# Nanobody variants against a Paracoccus head-tail adaptor protein

The target was the head-tail adaptor protein from Paracoccus.

Target sequence: MSEDHLRSGRRRDTVVFQSPVESRDRDGKLVQGWEDQFTVSAHVKPLRGSEAVMQARVSARAPAILSVRLSAQTLRIMADWRAVVEGRIFDLKELPRRTNRPRFLEMLVEAGG

Starting nanobody, numbered sequentially like the target: QVQLVESGGGVVQTGDSLMLSCTVSGHISSIILMGWFRQTPRKQREFVAAIDYDDSITIYGNSVKGRFTVSRDNAKNMVYLRMNSLKPEDTAVYFCAVITTSGLGPYDESYYRYWGQGTQVTVSS

Co-folded model of the target and the binder:
Amino acid sequence: MSEDHLRSGRRRDTVVFQSPVESRDRDGKLVQGWEDQFTVSAHVKPLRGSEAVMQARVSARAPAILSVRLSAQTLRIMADWRAVVEGRIFDLKELPRRTNRPRFLEMLVEAGG
Amino acid sequence: QVQLVESGGGVVQTGDSLMLSCTVSGHISSIILMGWFRQTPRKQREFVAAIDYDDSITIYGNSVKGRFTVSRDNAKNMVYLRMNSLKPEDTAVYFCAVITTSGLGPYDESYYRYWGQGTQVTVSS
């Protein structure tokens, strides 16, 4: 389980977490936008093979496990936030959760178009 | 099951400090995060502060940041909320609560499984 992302040996990605925000356009209509909250190092593990097939059956999107260090910043992540990795948008599919690895959080995410 | 009992509430003056305590019993090993919320009659329950049980990482609501400090004493199974520079706007019933599931949503009261009965804090002008 935890050995897979520990054994990757790859460098951490830089991830920007964004919260949803409402604003009004020039006509006063409510529109949904996104506000940068913080930037952290993260490990992105794409789900492949049978894991990717099971996760992708609902949306035909690219699922991944995003791992971040537990901190005062990452404790603020909410279920309706999203993550941006090198310009690619990932929707959170679950709240960040603790694992058997101390001081880290994991969350299932899916990349959109 | 987890049982939570708040204590330390009372009537104080603007500018005073007060420390609330939350005594925790039962299946303590299931606790992931402890939070403090407060309730006034005209508002939804407001997130105040939370502390991660294992690593003692803390977070605060914007209205109390810099004035309140959450801490814990593992040996006594207690969590504290020290409230400094109290204002009349801090008047509320204060509740401690815990998250026992793996998902961490500290700002959202719906993720907290067990709640205490609350303790009243009244700040006079």
């Amino acid at each position: 389980m935890s050995e897979d992302h520990l054994r990757s040996g790859r460098r951490r990605d830089t991830v920007v977490f964004q919260s949803p925000v409402e604003s009004r356009d020039r006509d006063g209509k409510l529109v949904q936008g996104w506000e940068d909250q913080f930037t952290v190092s993260a490990h992105v593990k794409p789900l492949r093979g049978s894991e990717a097939v099971m996760q992708a059956r609902v949306s035909a999107r690219a699922p991944a496990i995003l791992s971040v260090r537990l901190s005062a910043q990452t404790l603020r992540i909410m279920a309706d936030w999203r993550a941006v990795v090198e310009g690619r948008i990932f929707d959170l599919k679950e709240l960040p959760r603790r694992t058997n690895r101390p001081r880290f959080l994991e969350m299932l995410v899916e990349a959109g178009g | 099951q987890v049982q939570l009992v708040e204590s330390g509430g009372g009537v104080v003056q603007t500018g005073d400090s007060l420390m609330l305590s939350c005594t925790v019993s039962g299946h303590i090993s299931s606790i992931i995060l402890m939070g403090w919320f407060r309730q006034t009659p005209r508002k939804q329950r407001e997130f105040v502060a939370a502390i991660d049980y294992d690593d003692s990482i803390t977070i605060y609501g914007n209205s109390v940041k810099g004035r309140f400090t959450v801490s814990r004493d593992n040996a006594k199974n207690m969590v504290y909320l020290r409230m400094n520079s109290l204002k009349p706007e801090d008047t509320a019933v204060y509740f401690c609560a815990v998250i026992t599931t793996s998902g961490l949503g500290p700002y959202d009261e719906s993720y907290y499984r067990y709640w205490g009965q609350g303790t009243q804090v009244t700040v006079s002008s």

All structures and changes in binding reported here were computed, not measured.

## 1. Leu104Val

In the starting design, the first reference, Leu104 of the nanobody's CDR3 lay against target Leu75 and Arg98 and formed a backbone hydrogen bond with target Pro96. With Leu104Val, the nanobody was predicted to bind about as well as the reference. Valine lost Leu75 but kept the other contacts, suggesting that leucine's reach was dispensable here. The reference was unchanged.

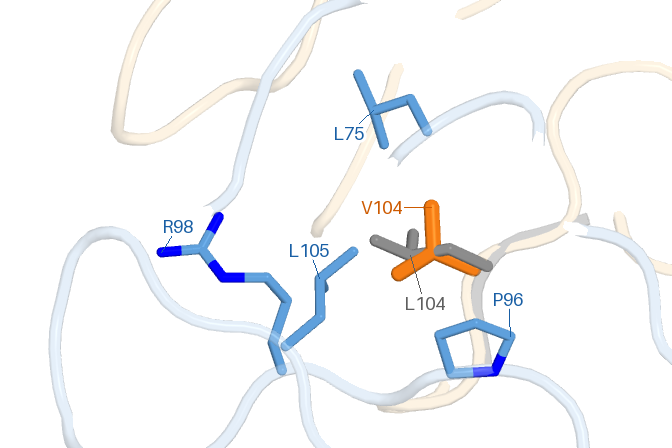
Leu104Val near target Leu75, Pro96 and Arg98, with the old side chain gray, the new one orange and target residues blue. Only one of the repeated predictions is pictured each time, with dashes for its possible hydrogen bonds; the description keeps to bonds found in a majority of the models.

## 2. Ile32Tyr + Ser102Glu + Gly103Tyr

Ile32 in CDR1 contacted target Arg98. In CDR3, Ser102 bonded backbone to backbone with Arg98, and Gly103 grazed target Leu95, Pro96 and Arg97. The nanobody carrying all three mutations far outperformed the reference in predicted binding and replaced it.

Tyr32 stayed against Arg98, Glu102 kept the backbone bond and lay along Arg97 and Arg98, and Tyr103 covered target Glu94, Leu95 and Arg97. More buried surface and an acid beside two arginines may both have helped, but no mutation was isolated.

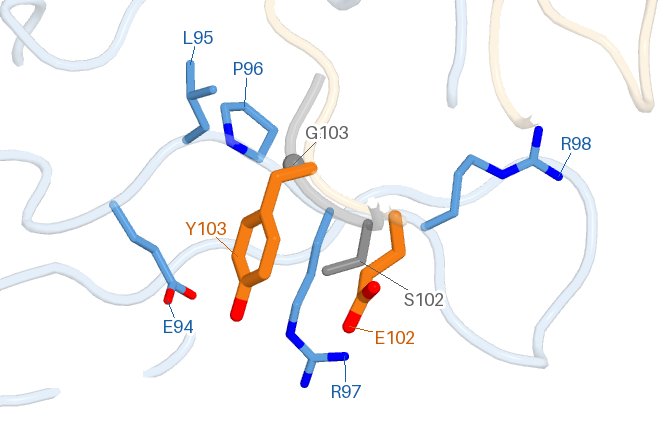
Ser102Glu and Gly103Tyr beside target Glu94, Leu95, Pro96, Arg97 and Arg98.

## 3. Pro106Ala

Pro106 in CDR3 rested on target Leu75. Adding Pro106Ala was expected to make little difference to binding, and it was not kept. Alanine only brushed Leu75, and nanobody Asp55 lost contact with target Leu70, so neither contact appeared essential.

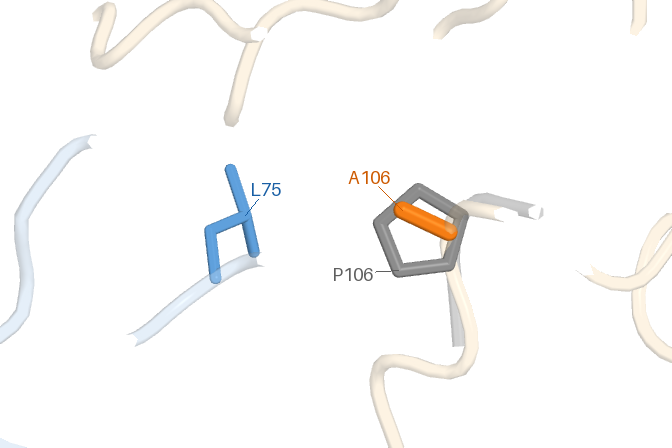
Pro106Ala beside target Leu75.

## 4. Leu104Val + Gly105Val

Leu104 contacted target Leu75, Pro96 and Arg98, while neighboring Gly105 lightly touched target Leu95. When the pair was evaluated, the prediction was strongly unfavorable, and the reference stood.

Val105 pressed against Leu95, but Val104 lacked the backbone bond to Pro96. Nanobody Asp55 also lost target Leu70 and its salt bridge to Arg98. Since Leu104Val alone had been neutral in the starting design, the branched side chain at 105 was the likelier cause, perhaps by displacing the loop.

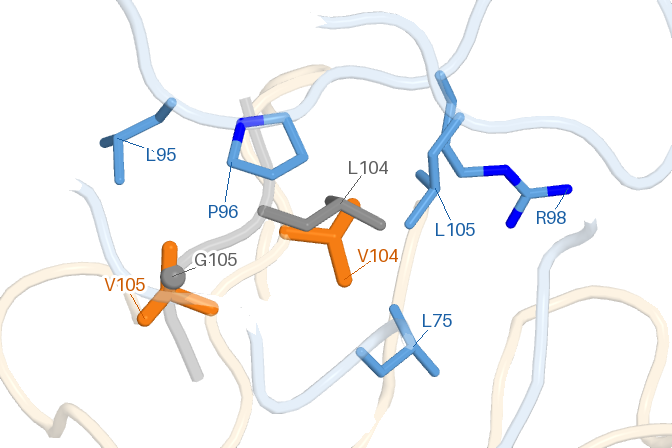
Leu104Val + Gly105Val near target Leu75, Leu95, Pro96 and Arg98.

## 5. Tyr53Asp

Tyr53 in CDR2 had no persistent contact with the target. With Tyr53Asp, the nanobody was predicted to bind more loosely, and the mutation was dropped. Aspartate made no lasting contact either, so the contacts did not explain the loss.

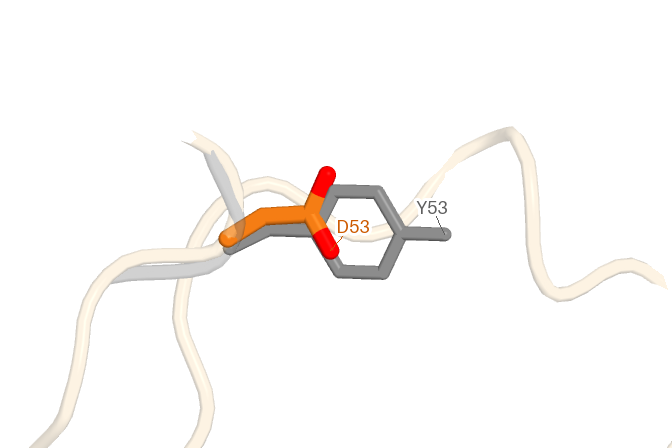
Tyr53Asp, with no target residue close enough to be drawn.

## 6. Asp54Glu + Pro106Ala

Asp54 in CDR2 made glancing contact with target Arg98, and Pro106 lay on target Leu75. This variant roughly matched the reference in modelled binding and was not adopted. The longer Glu54 formed a salt bridge with Arg98, while Ala106 again only skimmed Leu75. Another acid may have added little because nanobody Asp52 and Asp55 already paired with that arginine.

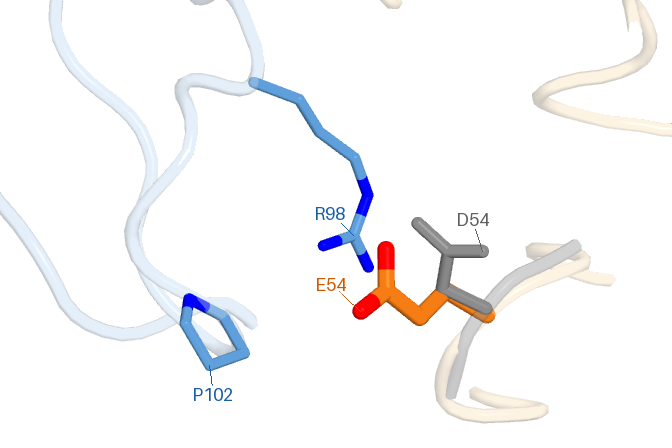
Asp54Glu near target Arg98 and Pro102.

## 7. Gly105Ser + Pro106Ala

Gly105 grazed target Leu95, and Pro106 contacted target Leu75. Adding the two mutations was expected to tighten binding, and the variant became the reference.

Ser105 lay against Leu95 and hydrogen-bonded to the backbone of target Ile77. Ala106 contacted Leu75 and bonded to its backbone, plausibly through the amide hydrogen that proline lacks. Nanobody Asp108 gained target Met78, while Asp55 lost target Leu70 and Ile57 lost target Ala72 and Leu75. Pro106Ala alone had been neutral, so the gain probably required Ser105, by itself or with alanine.

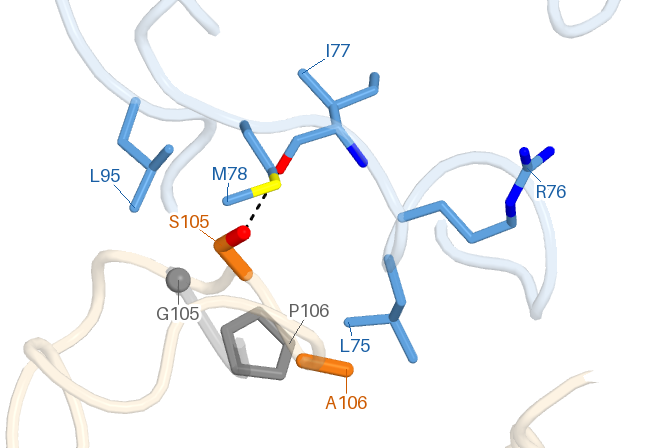
Gly105Ser + Pro106Ala near target Leu75, Ile77, Met78 and Leu95.

## 8. Tyr103Asn + Ser105Tyr

Tyr103 covered target Glu94, Leu95 and Arg97, and Ser105 contacted target Ile77 and Leu95. The computed effect of the pair on binding was strongly unfavorable, and it was discarded. No reliable bound structure emerged, so new contacts could not be assigned. Removing a broad ring at 103 or crowding one into 105 could each have been responsible.

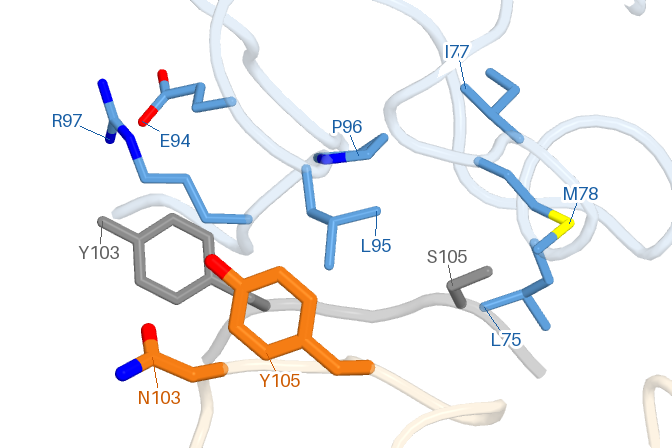
Tyr103Asn + Ser105Tyr with target Ile77, Glu94, Leu95 and Arg97.

## 9. Tyr32Gln + Tyr103Glu + Leu104Met

Tyr32 lay against target Arg98, Tyr103 against target Glu94, Leu95 and Arg97, and Leu104 against target Leu75 and Arg98. With these mutations, the nanobody was predicted to bind far more loosely, and none was kept.

Gln32 hydrogen-bonded to Arg98, and Met104 kept leucine's contacts and reached target Leu105, but Glu103 retained only Leu95. The nanobody also lost the contacts of Asp52 with target Leu70 and of Glu102 with Arg97, and the Asp55 salt bridge to Arg98. Replacing a ring with an acid near Glu94 was a plausible cause, though it was not tested alone.

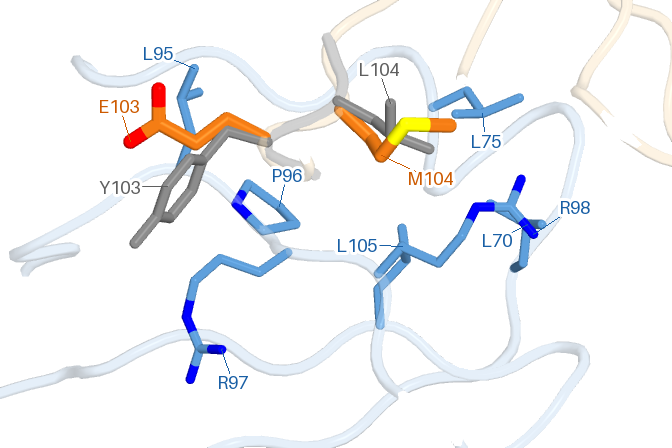
Tyr103Glu and Leu104Met near target Leu75, Leu95, Arg97, Arg98 and Leu105.

## 10. Asp55Met + Leu104Phe + Tyr111Arg

Asp55 in CDR2 formed a salt bridge with target Arg98 and contacted target Arg103, including a hydrogen bond to its backbone. Leu104 lay against target Leu75 and Arg98, and Tyr111 in CDR3 against target Leu95. The variant underperformed the reference in predicted binding and was set aside.

Met55 touched target Leu70, Pro102 and Arg103 but made neither polar bond. Phe104 and Arg111 kept their predecessors' contacts, while nanobody Ser105 left Leu95 and bonded to the Leu75 backbone. Losing an acid between two arginines may have been costly, as may placing a charge against Leu95.

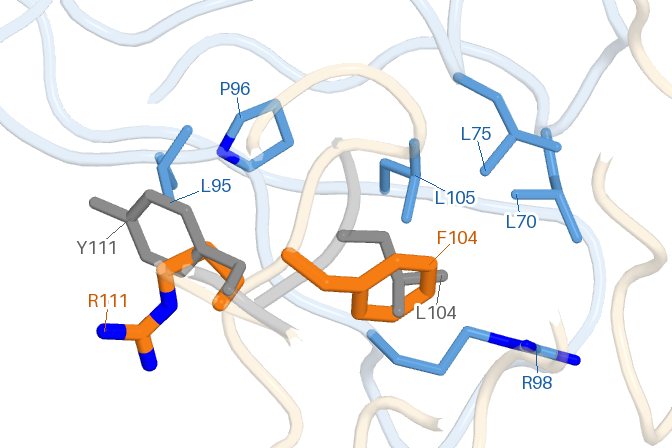
Leu104Phe and Tyr111Arg near target Leu75, Leu95, Pro96 and Arg98.

## 11. Thr58Phe + Ser105Ile + Tyr107Ile

Thr58 in CDR2 brushed target Ala72. In CDR3, Ser105 contacted target Ile77 and Leu95, and Tyr107 lay on target Arg76. Adding these mutations was expected to weaken binding greatly, so the reference stayed.

Phe58 remained peripheral, Ile107 touched Arg76 and target Met78, and Ile105 met Met78, Leu95 and target Pro96 but lacked the Ile77 bond. Nanobody Ile57 and Tyr60 gained contacts, yet Asp52 and Asp55 both lost their salt bridges to target Arg98. As with valine earlier, bulk at 105 may have shifted the nanobody, although the other mutations could have contributed.

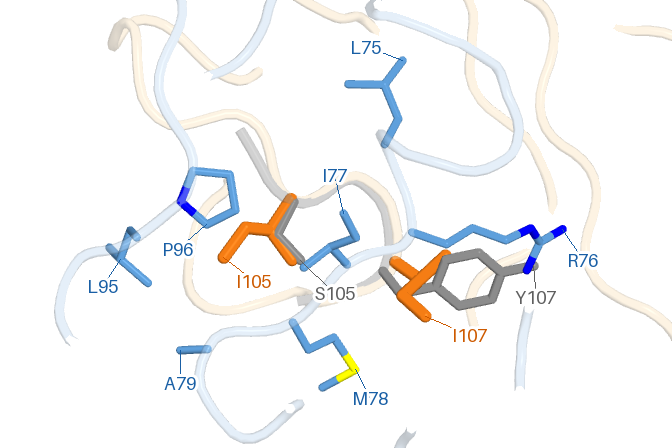
Ser105Ile and Tyr107Ile near target Arg76, Ile77, Met78, Leu95 and Pro96.

## 12. Leu104Phe + Ser105Arg

Leu104 contacted target Leu75, Pro96 and Arg98, and Ser105 sat between target Ile77 and Leu95. On evaluation, the predicted effect was strongly unfavorable, and the pair was rejected. The complex could not be modelled with confidence. Phe104 had fitted the interface in variant 10, which cast more suspicion on the long, charged Arg105.

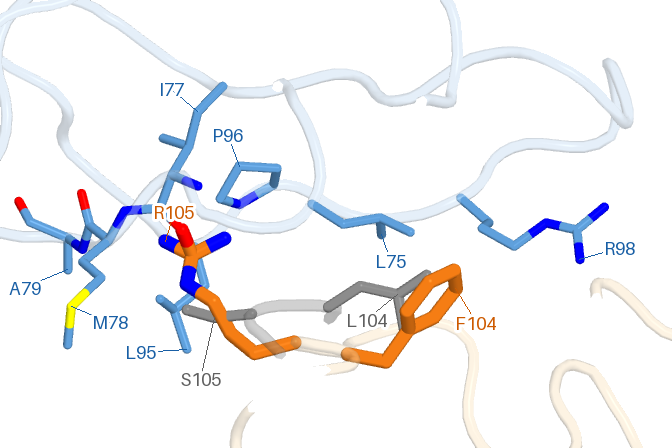
Leu104Phe + Ser105Arg with target Leu75, Ile77, Leu95, Pro96 and Arg98.

## 13. Tyr111Leu

Tyr111 rested against target Leu95. With Tyr111Leu, the nanobody was predicted to bind more tightly, and this variant became the reference. Leucine touched the same residue, so no new contact accounted for the gain. A smaller, purely aliphatic side chain may simply have fitted Leu95 better.

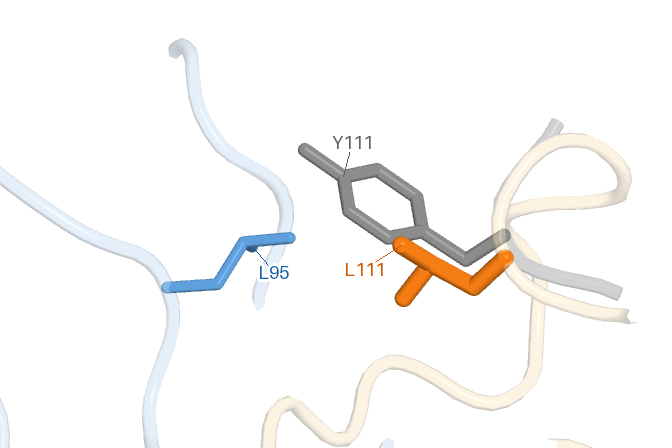
Tyr111Leu beside target Leu95.

## 14. Ile57Val

Ile57 in CDR2 lay against target Leu70 and Ser71. The nanobody carrying Ile57Val about equalled the reference in computed binding and did not replace it. Valine preserved both contacts, suggesting that isoleucine's extra carbon contributed little.

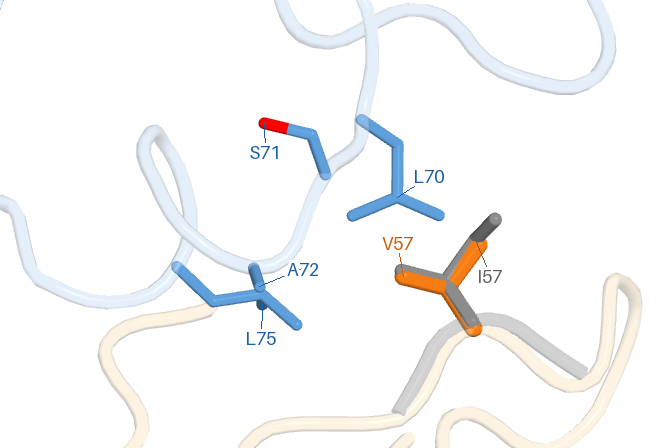
Ile57Val near target Leu70, Ser71, Ala72 and Leu75.

## 15. Ile57Val + Thr58Val

Ile57 contacted target Leu70 and Ser71, while Thr58 only skirted target Ala72. Adding both valines was expected to leave binding much the same, and neither was retained. The contacts at both positions were unchanged, consistent with position 58 lying at the rim, where its hydroxyl mattered little.

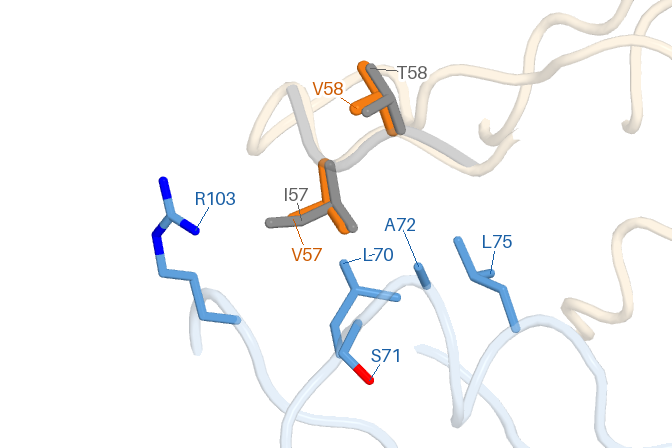
Ile57Val + Thr58Val near target Leu70, Ser71 and Ala72.

## 16. Ser105Ala

Ser105 hydrogen-bonded to the backbone of target Ile77 and touched target Leu95. The predicted effect of Ser105Ala was neutral, and serine was retained. Alanine kept the Leu95 contact without the hydrogen bond. Small size therefore seemed to matter more than the hydroxyl, and the gain in variant 7 probably did not rest on that bond.

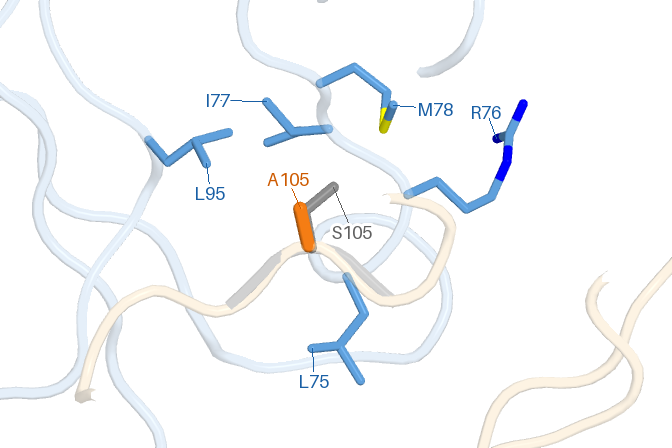
Ser105Ala near target Ile77 and Leu95.

## 17. Ile57Tyr + Leu104Val

Ile57 contacted target Leu70 and Ser71, and Leu104 contacted target Leu75, Pro96 and Arg98. With this pair, the nanobody was predicted to bind much more loosely, and the reference was kept. No dependable binding geometry was obtained. Tyrosine may have been too large for position 57, but Leu104Val had proved neutral only in the starting design and could not be excluded.

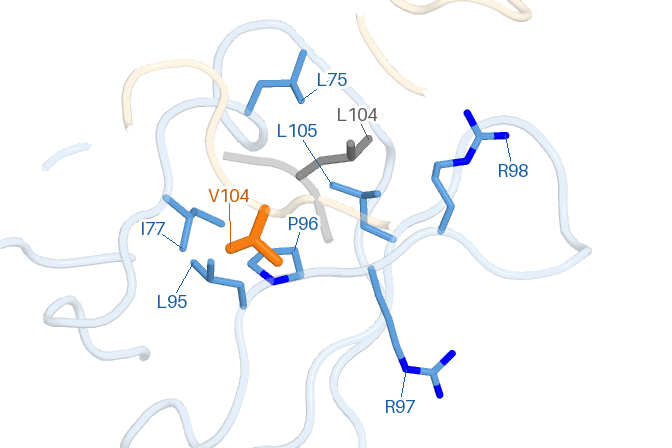
Leu104Val laid onto the earlier design's pose, near target Leu75, Pro96 and Arg98.

## 18. Glu102Trp + Asp108Val

Glu102 lay along target Arg97 and Arg98, bonding to the latter's backbone, and Asp108 in CDR3 touched target Met78. The variant fell short of the reference in predicted binding and was not carried forward.

Trp102 kept the backbone bond but exchanged Arg97 for target Thr99, and Val108 added target Leu95. Nanobody Ile57, Leu104 and Tyr107 also gained contacts. However, Asp52 and Asp55 lost their salt bridges to Arg98, and Asp55 its bond to the target Arg103 backbone. The added nonpolar contact apparently did not offset these losses.

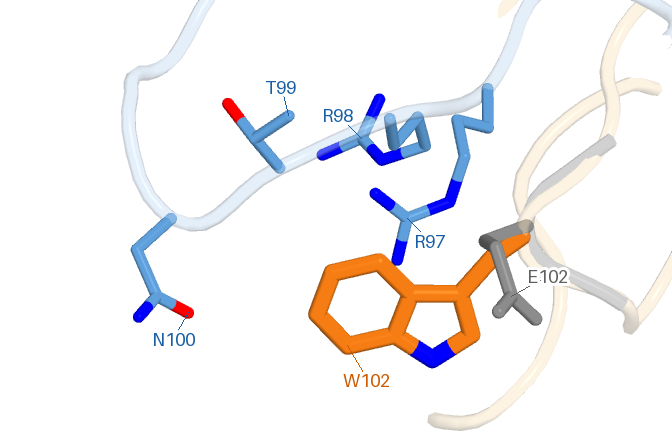
Glu102Trp near target Arg97, Arg98 and Thr99.

## Final design and what the target favors

The best design was variant 13, carrying Ile32Tyr + Ser102Glu + Gly103Tyr + Gly105Ser + Pro106Ala + Tyr111Leu. It was predicted to bind far better than the starting nanobody, with a confidently modelled interface.

Final sequence: QVQLVESGGGVVQTGDSLMLSCTVSGHISSIYLMGWFRQTPRKQREFVAAIDYDDSITIYGNSVKGRFTVSRDNAKNMVYLRMNSLKPEDTAVYFCAVITTEYLSAYDESLYRYWGQGTQVTVSS

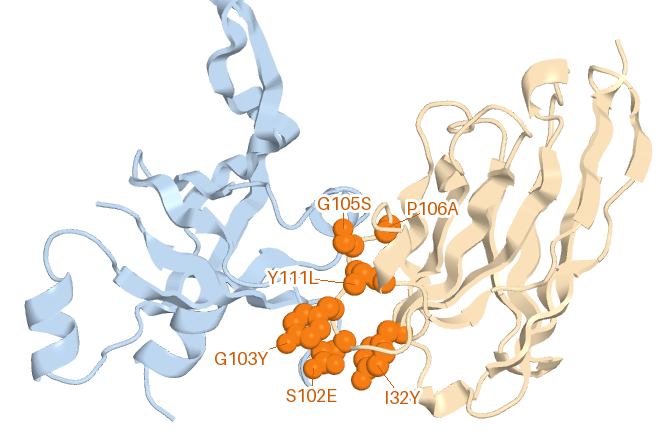
The final complex, with the target pale blue, the nanobody pale orange and side chains that differ from the start as orange spheres.

The predictions favored a binder that surrounded target Arg98. Nanobody Asp52 and Asp55 supplied salt bridges, while Tyr32, Glu102 and Leu104 lay against it. A further acid at 54 brought no evident gain. CDR3 also made backbone hydrogen bonds from positions 102, 104 and 106 to target Arg98, Pro96 and Leu75, respectively.

Around target Leu95, the predictions favored tyrosine at nanobody position 103, although it was never tested alone, along with leucine at 111 and serine or alanine at 105. Toward target Leu70 and Leu75, moderate aliphatic side chains sufficed: isoleucine or valine at 57, and leucine at 104, where valine was tolerated in the starting design.

The predictions argued against aspartate at nanobody position 53 and, from combined mutations only, against branched or large residues at 105, tyrosine at 57 and removal of Tyr103. Every variant that lost a salt bridge to target Arg98 was predicted to bind worse, even when it gained contacts elsewhere.